# A nanobody against a Peptacetobacter hiranonis helix-turn-helix protein

The surface covered by this nanobody (VHH) consisted of a helical patch and adjoining loops on a DNA-binding helix-turn-helix protein from Peptacetobacter hiranonis. All structures and binding outcomes here came from computation, not experiment.

Target sequence: MEVQILKNEKLKRLRLRNGFTQESLANKANMKPSTYVKKENGITKFTVEEAFIISQILGCRIEDIFLNTKQPNGYKKEGN

Starting binder: QVQLVESGGGLVQAGGSLRLSCAASGRTFSISLVGWFRQAPGKEREFVAAIILSSGTTYYADSVKGRFTISRDNAKNTVYLQMNSLKPEDTAVYYCAALAESESDDDDGGIIMYWGQGTQVTVSS

Backbone model:
């Protein structure tokens, strides 16, 4: 069974915009680089704590990166 | 479904203290993190403090470190924000938020966020 990998394209864009490689962001978040790569590629899911820490490192709100499009409309916010 | 009710806001003089409460009900065992956020008029909402419910690990914005303390009472499904040495810059609507991991395997992001209605904190000089 092929998993339809849901790539975290917004996370990747924000990581690159902030000047991080996958390895350097993973290290700053106290994650193994291999674990981070799998999660950014959608192979495994970020935990709530991991998502929170990454959002703080990138200077972004967690709901702007890690909430899916199936959330109620009241949680969406315009902008990045 | 999770519902969050904040309480404890009000008017206080600079240098004073307030304790905010966030009572959670519904499917509370799925919640991994409870946080406080605030929004002042004309500003973006900003992070204040968070606690990981399983470990008790806490996080604070730099602007509140040493003045605010987040804590939990798991028996009451309640998270508290003790705010000491309040400054006029702390004036905002304070929101409690709860973050849970989605149960769906085909979920794009896997994180669900619930918000309270907010409680006003006003610090006069």
């Amino acid at each position: 069974m092929e998993v339809q990998i849901l790539k975290n394209e917004k996370l990747k864009r924000l990581r690159l915009r902030n000047g991080f490689t996958q390895e350097s962001l993973a290290n700053k978040a106290n994650m193994k680089p291999s674990t981070y790569v799998k999660k950014e590629n959608g192979i495994t899911k970020f935990t709530v704590e991991e998502a929170f820490i990454i959002s703080q490192i990138l200077g972004c709100r967690i709901e702007d990166i890690f909430l899916n499009t199936k959330q109620p409309n009241g949680y969406k916010k315009e902008g990045n | 479904q999770v519902q969050l009710v904040e309480s404890g806001g009000g008017l206080v003089q600079a240098g004073g203290s307030l304790r905010l409460s966030c009572a959670a009900s519904g499917r509370t065992f799925s919640i991994s993190l409870v946080g406080w956020f605030r929004q002042a008029p004309g500003k973006e909402r900003e992070f204040v403090a968070a606690i990981i419910l399983s470990s008790g690990t806490t996080y604070y914005a730099d602007s509140v470190k040493g003045r605010f303390t987040i804590s939990r009472d798991n028996a009451k499904n309640t998270v508290y924000l003790q705010m000491n040495s309040l400054k006029p810059e702390d004036t905002a609507v304070y929101y409690c938020a709860a973050l849970a991991e989605s149960e769906s395997d085909d979920d794009d992001g896997g994180i669900i966020m619930y918000w309270g209605q907010g409680t006003q904190v006003t610090v006069s000089s």

Numbering is sequential along each chain, not an antibody scheme. Each candidate carried replacements in the binder and was compared with the working design, the best so far.

## Around target Val48

The first candidate combined Ala100Met and Tyr114Asn in CDR3. Ala100 grazed target Val48, and Tyr114 had no lasting contact. The variant was predicted to be affinity-enhancing and became the working design. Met100 still only grazed Val48 and Asn114 made no steady contact, so the contacts did not explain the gain.

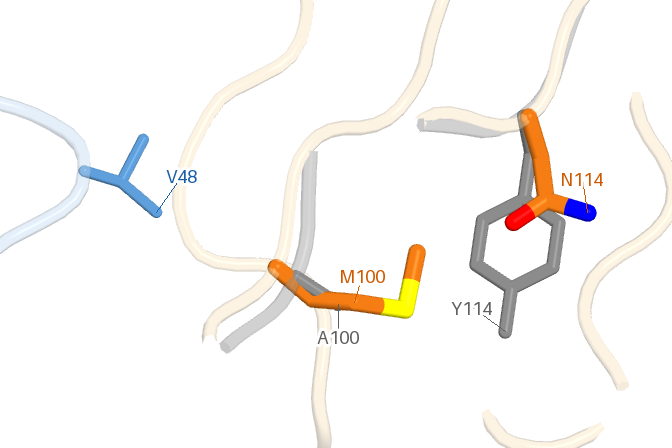
Ala100Met and Tyr114Asn with target Val48, the old binder overlaid on the new pose (old side chains gray, new orange, target blue). The close-ups each come from a single predicted structure, whose polar contacts are dashed; some don't hold up in repeat predictions, and the text doesn't count them.

Glu101Arg and Ile112Leu came next. Glu101 lay against target Thr47 and Val48, hydrogen-bonding to the Val48 backbone, while Ile112 rested on target Gln71. Once they were introduced, the binder was predicted to be much weaker. Leu112 still met Gln71, but Arg101 traded its contacts for a bond to the target Phe46 backbone. An acid probably suited the start of Val48's helix, where backbone NH groups tend to be exposed.

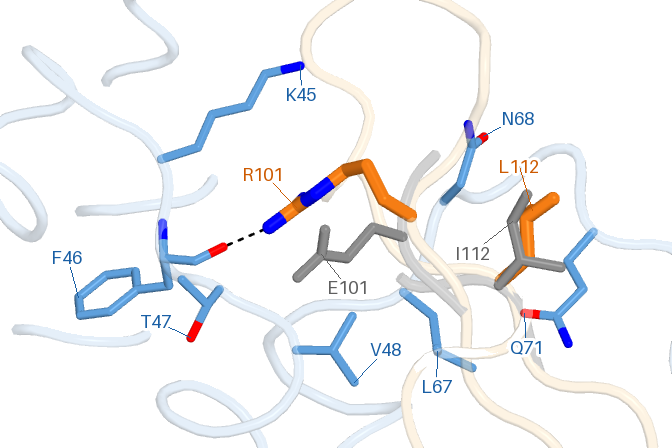
Glu101Arg and Ile112Leu with target Phe46, Thr47, Val48 and Gln71.

Ser32Ala (CDR1) and Ala50Gly (CDR2) changed residues touching target Val48 and Phe52, respectively. This candidate was modelled as a tighter binder and became the working design. Ala32 stayed on Val48, perhaps suiting that nonpolar neighbour better, while Gly50 made no lasting contact. Binder Ser102 and Asp106 gained backbone hydrogen bonds to target Lys45 and Lys70, and binder Arg45 lost its salt bridge to target Glu63. Neither replacement could be credited alone.

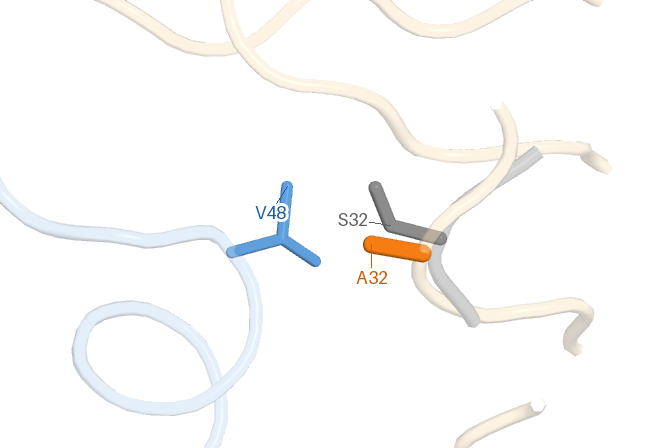
Ser32Ala with target Val48.

## CDR3 and the loop around target Asn68

Gly110Thr was paired with Ile112His. The Gly110 backbone hydrogen-bonded to target Asn68, and Ile112 lay against Asn68 and Gln71. According to the structural model, the pair sharply decreased binding. Thr110 touched Asn68 without that bond, and His112 only brushed it. The loop may have needed glycine's freedom to bend.

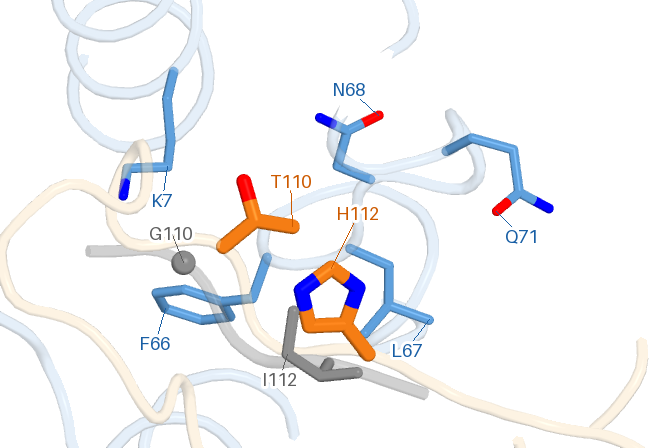
Gly110Thr and Ile112His with target Asn68 and Gln71.

Ser104Gln and Asp108Thr altered a serine whose backbone bonded to target Lys45 and an aspartate hydrogen-bonded to target Asn68 and Thr69. The pair seemed strongly unfavorable to predicted binding. Gln104 kept its bond, but Thr108 moved to target Gly42, and binder Gly110 lost its bond to Asn68. The carboxylate had probably anchored this stretch.

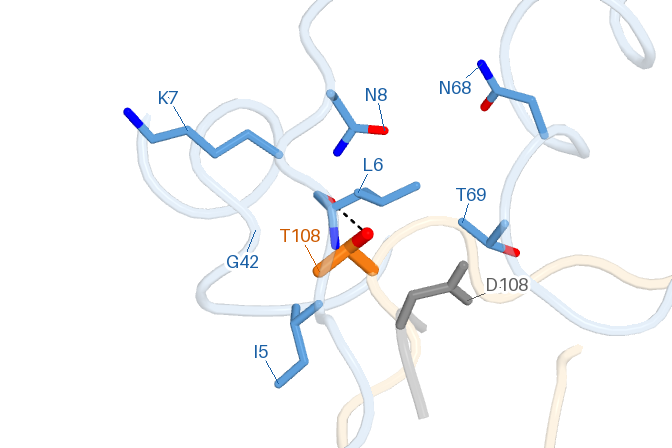
Asp108Thr with target Gly42, Asn68 and Thr69.

Asp107Tyr and Gly110Arg changed residues that both hydrogen-bonded to target Asn68, with Asp107 also touching target Lys70. Computed affinity fell far below that of the working design. Tyr107 grazed target Leu6, and Arg110 lay against target Lys45. The bulkier side chains apparently could not fit beside Asn68.

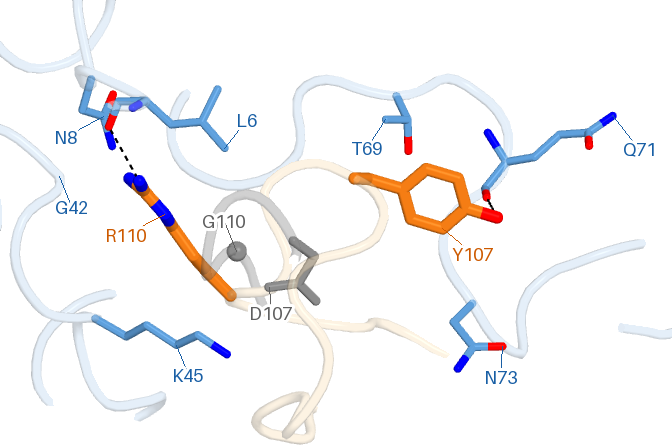
Asp107Tyr and Gly110Arg with target Leu6, Lys45 and Thr69.

Another candidate carried Gly109Met and Ile111Val. Gly109 brushed target Lys45 and Asn68. Ile111 packed against target Val48, Ile62 and Phe66, pairing its backbone with Phe66 and Asn68. The variant was predicted to be strongly affinity-lowering. Val111 kept those contacts and Met109 reached target Phe46, but binder Leu33 left Val48. Valine may have underfilled the hydrophobic patch, or methionine may have distorted the loop.

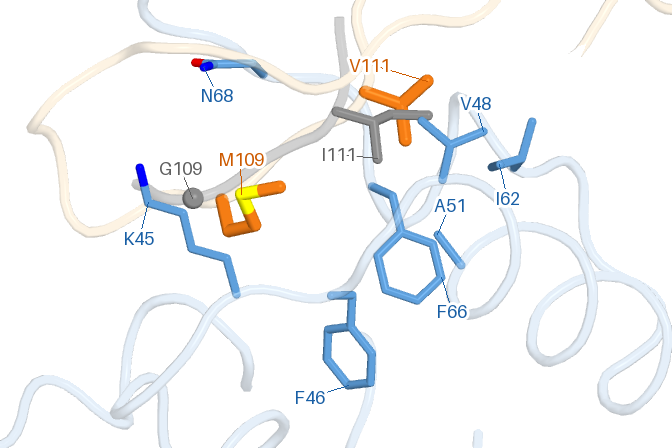
Gly109Met and Ile111Val with target Phe46, Val48, Ile62 and Phe66.

## The helical face and its bordering loops

Tyr59Leu in CDR2 accompanied Ile112Thr. Tyr59 covered target Phe52 and Ile53, and Ile112 met target Asn68 and Gln71. With both in place, the modelled binder became much weaker. Leu59 kept only Phe52, and Thr112 just skimmed target Leu67 and Asn68. Both smaller residues probably buried less surface.

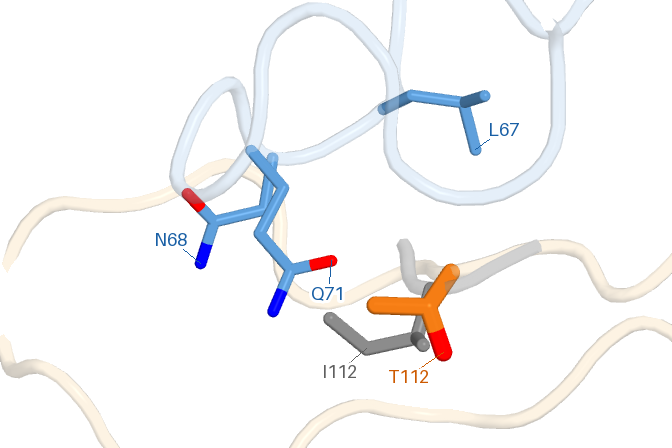
Ile112Thr with target Leu67, Asn68 and Gln71.

Ile52Val and Gly110Leu changed a CDR2 residue resting on target Glu49 and the glycine bonded to target Asn68. The result was predicted to be a far looser binder. Val52 still touched Glu49, but Leu110 settled on target Phe66 without the Asn68 bond, and the pose shifted. Added hydrophobic contact apparently could not make up for the altered loop.

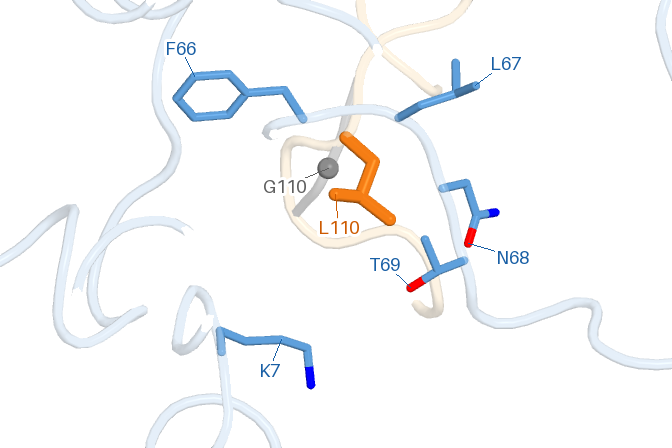
Gly110Leu with target Phe66 and Asn68.

Ser102Tyr and Ile112Val were tried together. The Ser102 backbone bonded to target Lys45, and Ile112 packed against target Asn68 and Gln71. In the model, they greatly reduced binding. Tyr102 found no stable partner, Val112 only grazed Gln71, and the binder moved, breaking Asp107's bond to Asn68. Both the added bulk and the thinner packing could have contributed.

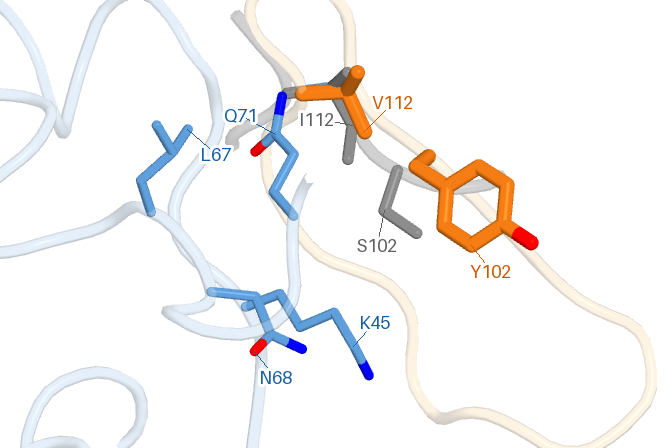
Ser102Tyr and Ile112Val with target Lys45, Asn68 and Gln71.

Asp108Lys and Gly110Ser replaced residues bonded to target Asn68 and, for Asp108, Thr69. They appeared unfavorable to predicted binding. In a shifted pose, both new residues hydrogen-bonded to target Lys45 instead, which seemed a poorer anchor for this stretch.

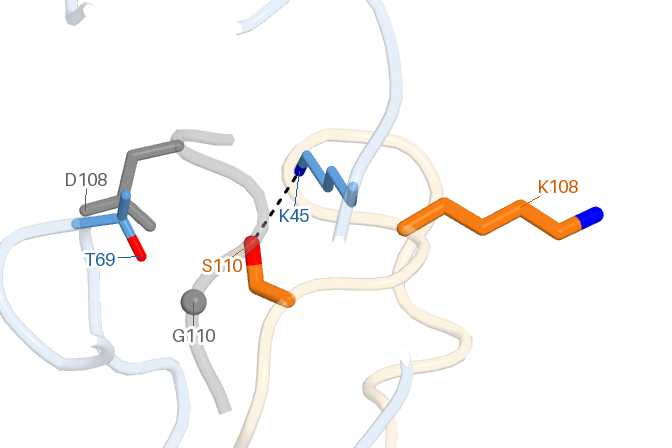
Asp108Lys and Gly110Ser with target Lys45 and Thr69, the old binder overlaid on the new pose.

Ile52Lys and Gly110Gln revisited the contacts with target Glu49 and Asn68, respectively. Modelled affinity decreased steeply. Lys52 formed a salt bridge with Glu49, and Gln110 bonded to the backbones of target Phe46 and Phe66. However, binder Asp107 and Asp108 lost their bonds to Asn68, a loss that probably outweighed the additions.

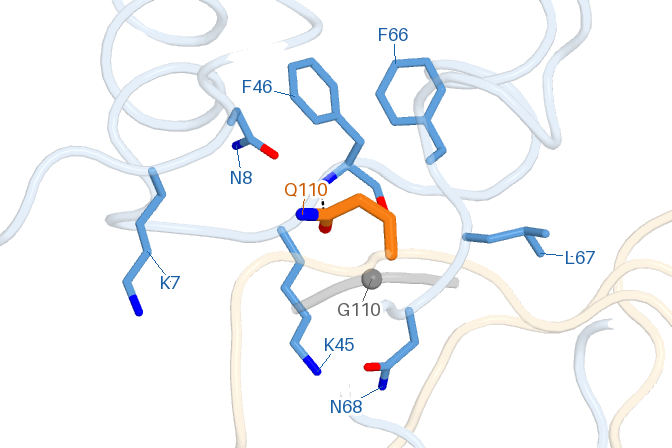
Gly110Gln with target Lys45, Phe46, Phe66 and Asn68.

Leu99Tyr was combined with Ile112His. Leu99 sat against target Val48 and Ile62, and Ile112 against target Asn68 and Gln71. The variant was computed to be severely affinity-lowering. Tyr99 kept its packing and added a hydrogen bond to target Glu63, but His112 had no steady contact and the pose changed. Lost packing at position 112 was a plausible cause.

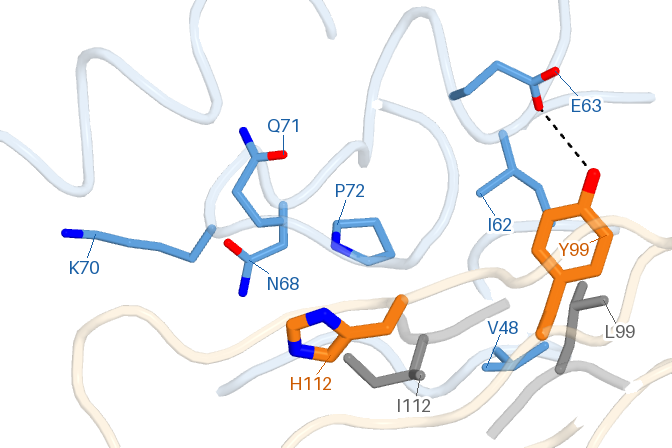
Leu99Tyr and Ile112His with target Val48, Ile62, Glu63 and Gln71.

Tyr59Pro and Ser102Asp replaced the ring on target Phe52 and Ile53 and the serine bonded to target Lys45. Once they were introduced, the binder was expected to be weaker. Pro59, like leucine before it, reached only Phe52. Asp102 bonded to target Asn68 while binder Asp108 and Gly110 lost their bonds to it, suggesting competition for that partner.

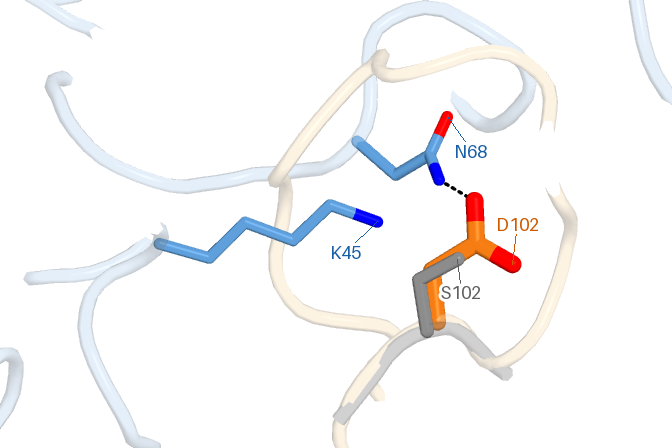
Ser102Asp with target Lys45 and Asn68.

## Target residues Ile62 to Gln71

Asp108Tyr came with Met113Val. Asp108 bonded to target Asn68 and Thr69, while Met113 spanned target Ile62, Glu63 and Leu67 and bonded through its backbone to Gln71. The resulting binder was predicted to be much looser. The pose shifted, Tyr108 lay on target Lys7, and Val113 kept only Leu67. Valine probably lacked the reach, and tyrosine, like threonine and lysine, did not reproduce aspartate's bonds.

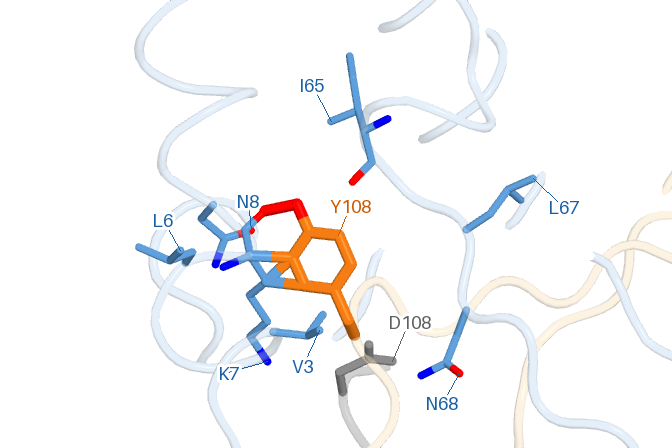
Asp108Tyr with target Lys7 and Asn68.

Asp107Tyr returned alongside Gly109Phe. Asp107 engaged target Asn68 and Lys70, and Gly109 lightly touched target Lys45 and Asn68. The model indicated a large decrease in binding. In an altered pose, Tyr107 met target Tyr75, Phe109 met target Asn8 and Phe66, and binder Asp108 exchanged its Asn68 bond for a salt bridge with target Lys7. The rings seemed to pull the loop out of place.

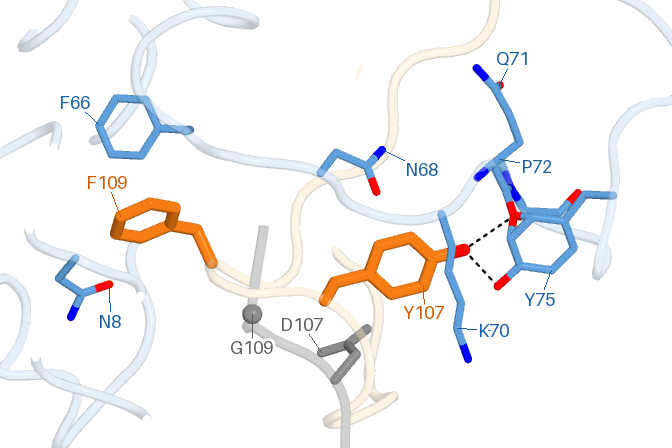
Asp107Tyr and Gly109Phe with target Asn8, Phe66, Asn68 and Tyr75, the old binder overlaid on the new pose.

Gly110Asp and Ile111Asp changed the glycine bonded to target Asn68 and the isoleucine on target Val48, Ile62 and Phe66. They seemed highly unfavorable to predicted binding. The complex could not be modelled reliably, so no new contacts could be assigned. Burying a charge in that hydrophobic patch would probably be costly.

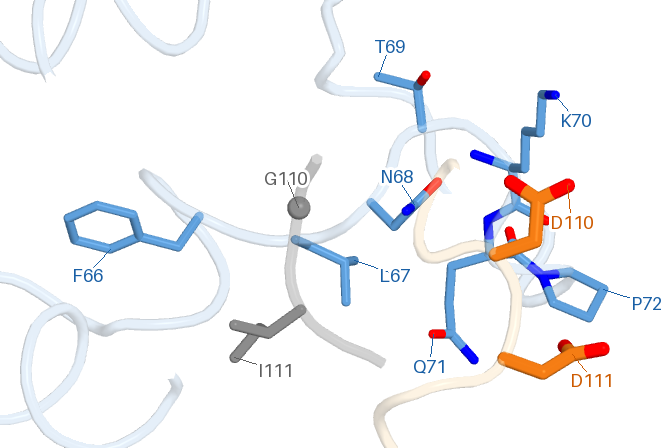
Gly110Asp and Ile111Asp with target Phe66 and Asn68, the variant overlaid on the earlier design's pose.

## The whole interface

The best design carried Ser32Ala, Ala50Gly, Ala100Met and Tyr114Asn. Its interface was modelled with confidence, and it was predicted to bind far better than the start.

Final binder: QVQLVESGGGLVQAGGSLRLSCAASGRTFSIALVGWFRQAPGKEREFVAGIILSSGTTYYADSVKGRFTISRDNAKNTVYLQMNSLKPEDTAVYYCAALMESESDDDDGGIIMNWGQGTQVTVSS

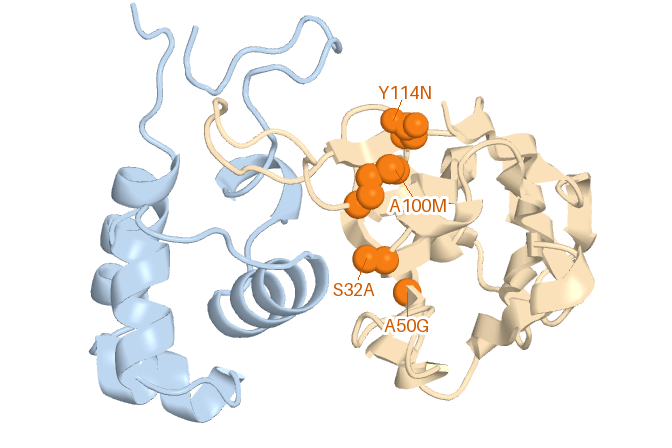
The final complex, with the target pale blue, the binder pale orange and side chains differing from the start as orange spheres.

Replacements always came in pairs, so preferences at single positions remained inferences. The predictions favored nonpolar binder residues over the target's hydrophobic face: Ala32, Leu33, Leu99 and Ile111 around target Val48, Phe47 and the broad ring of Tyr59 on target Phe52, and the long Met113 reaching target Ile62 and Leu67. Binder Glu101 supplied an acid for the Val48 backbone.

Along the target loop from Asn68 to Gln71, the predictions favored short acids at binder positions 107 and 108, glycines at 109 and 110, and isoleucine at 112, where even leucine and valine appeared only in losing candidates. They disfavored bulk at positions 107 to 110, charge at 111, and new contacts bought at the expense of the existing hydrogen bonds to target Asn68.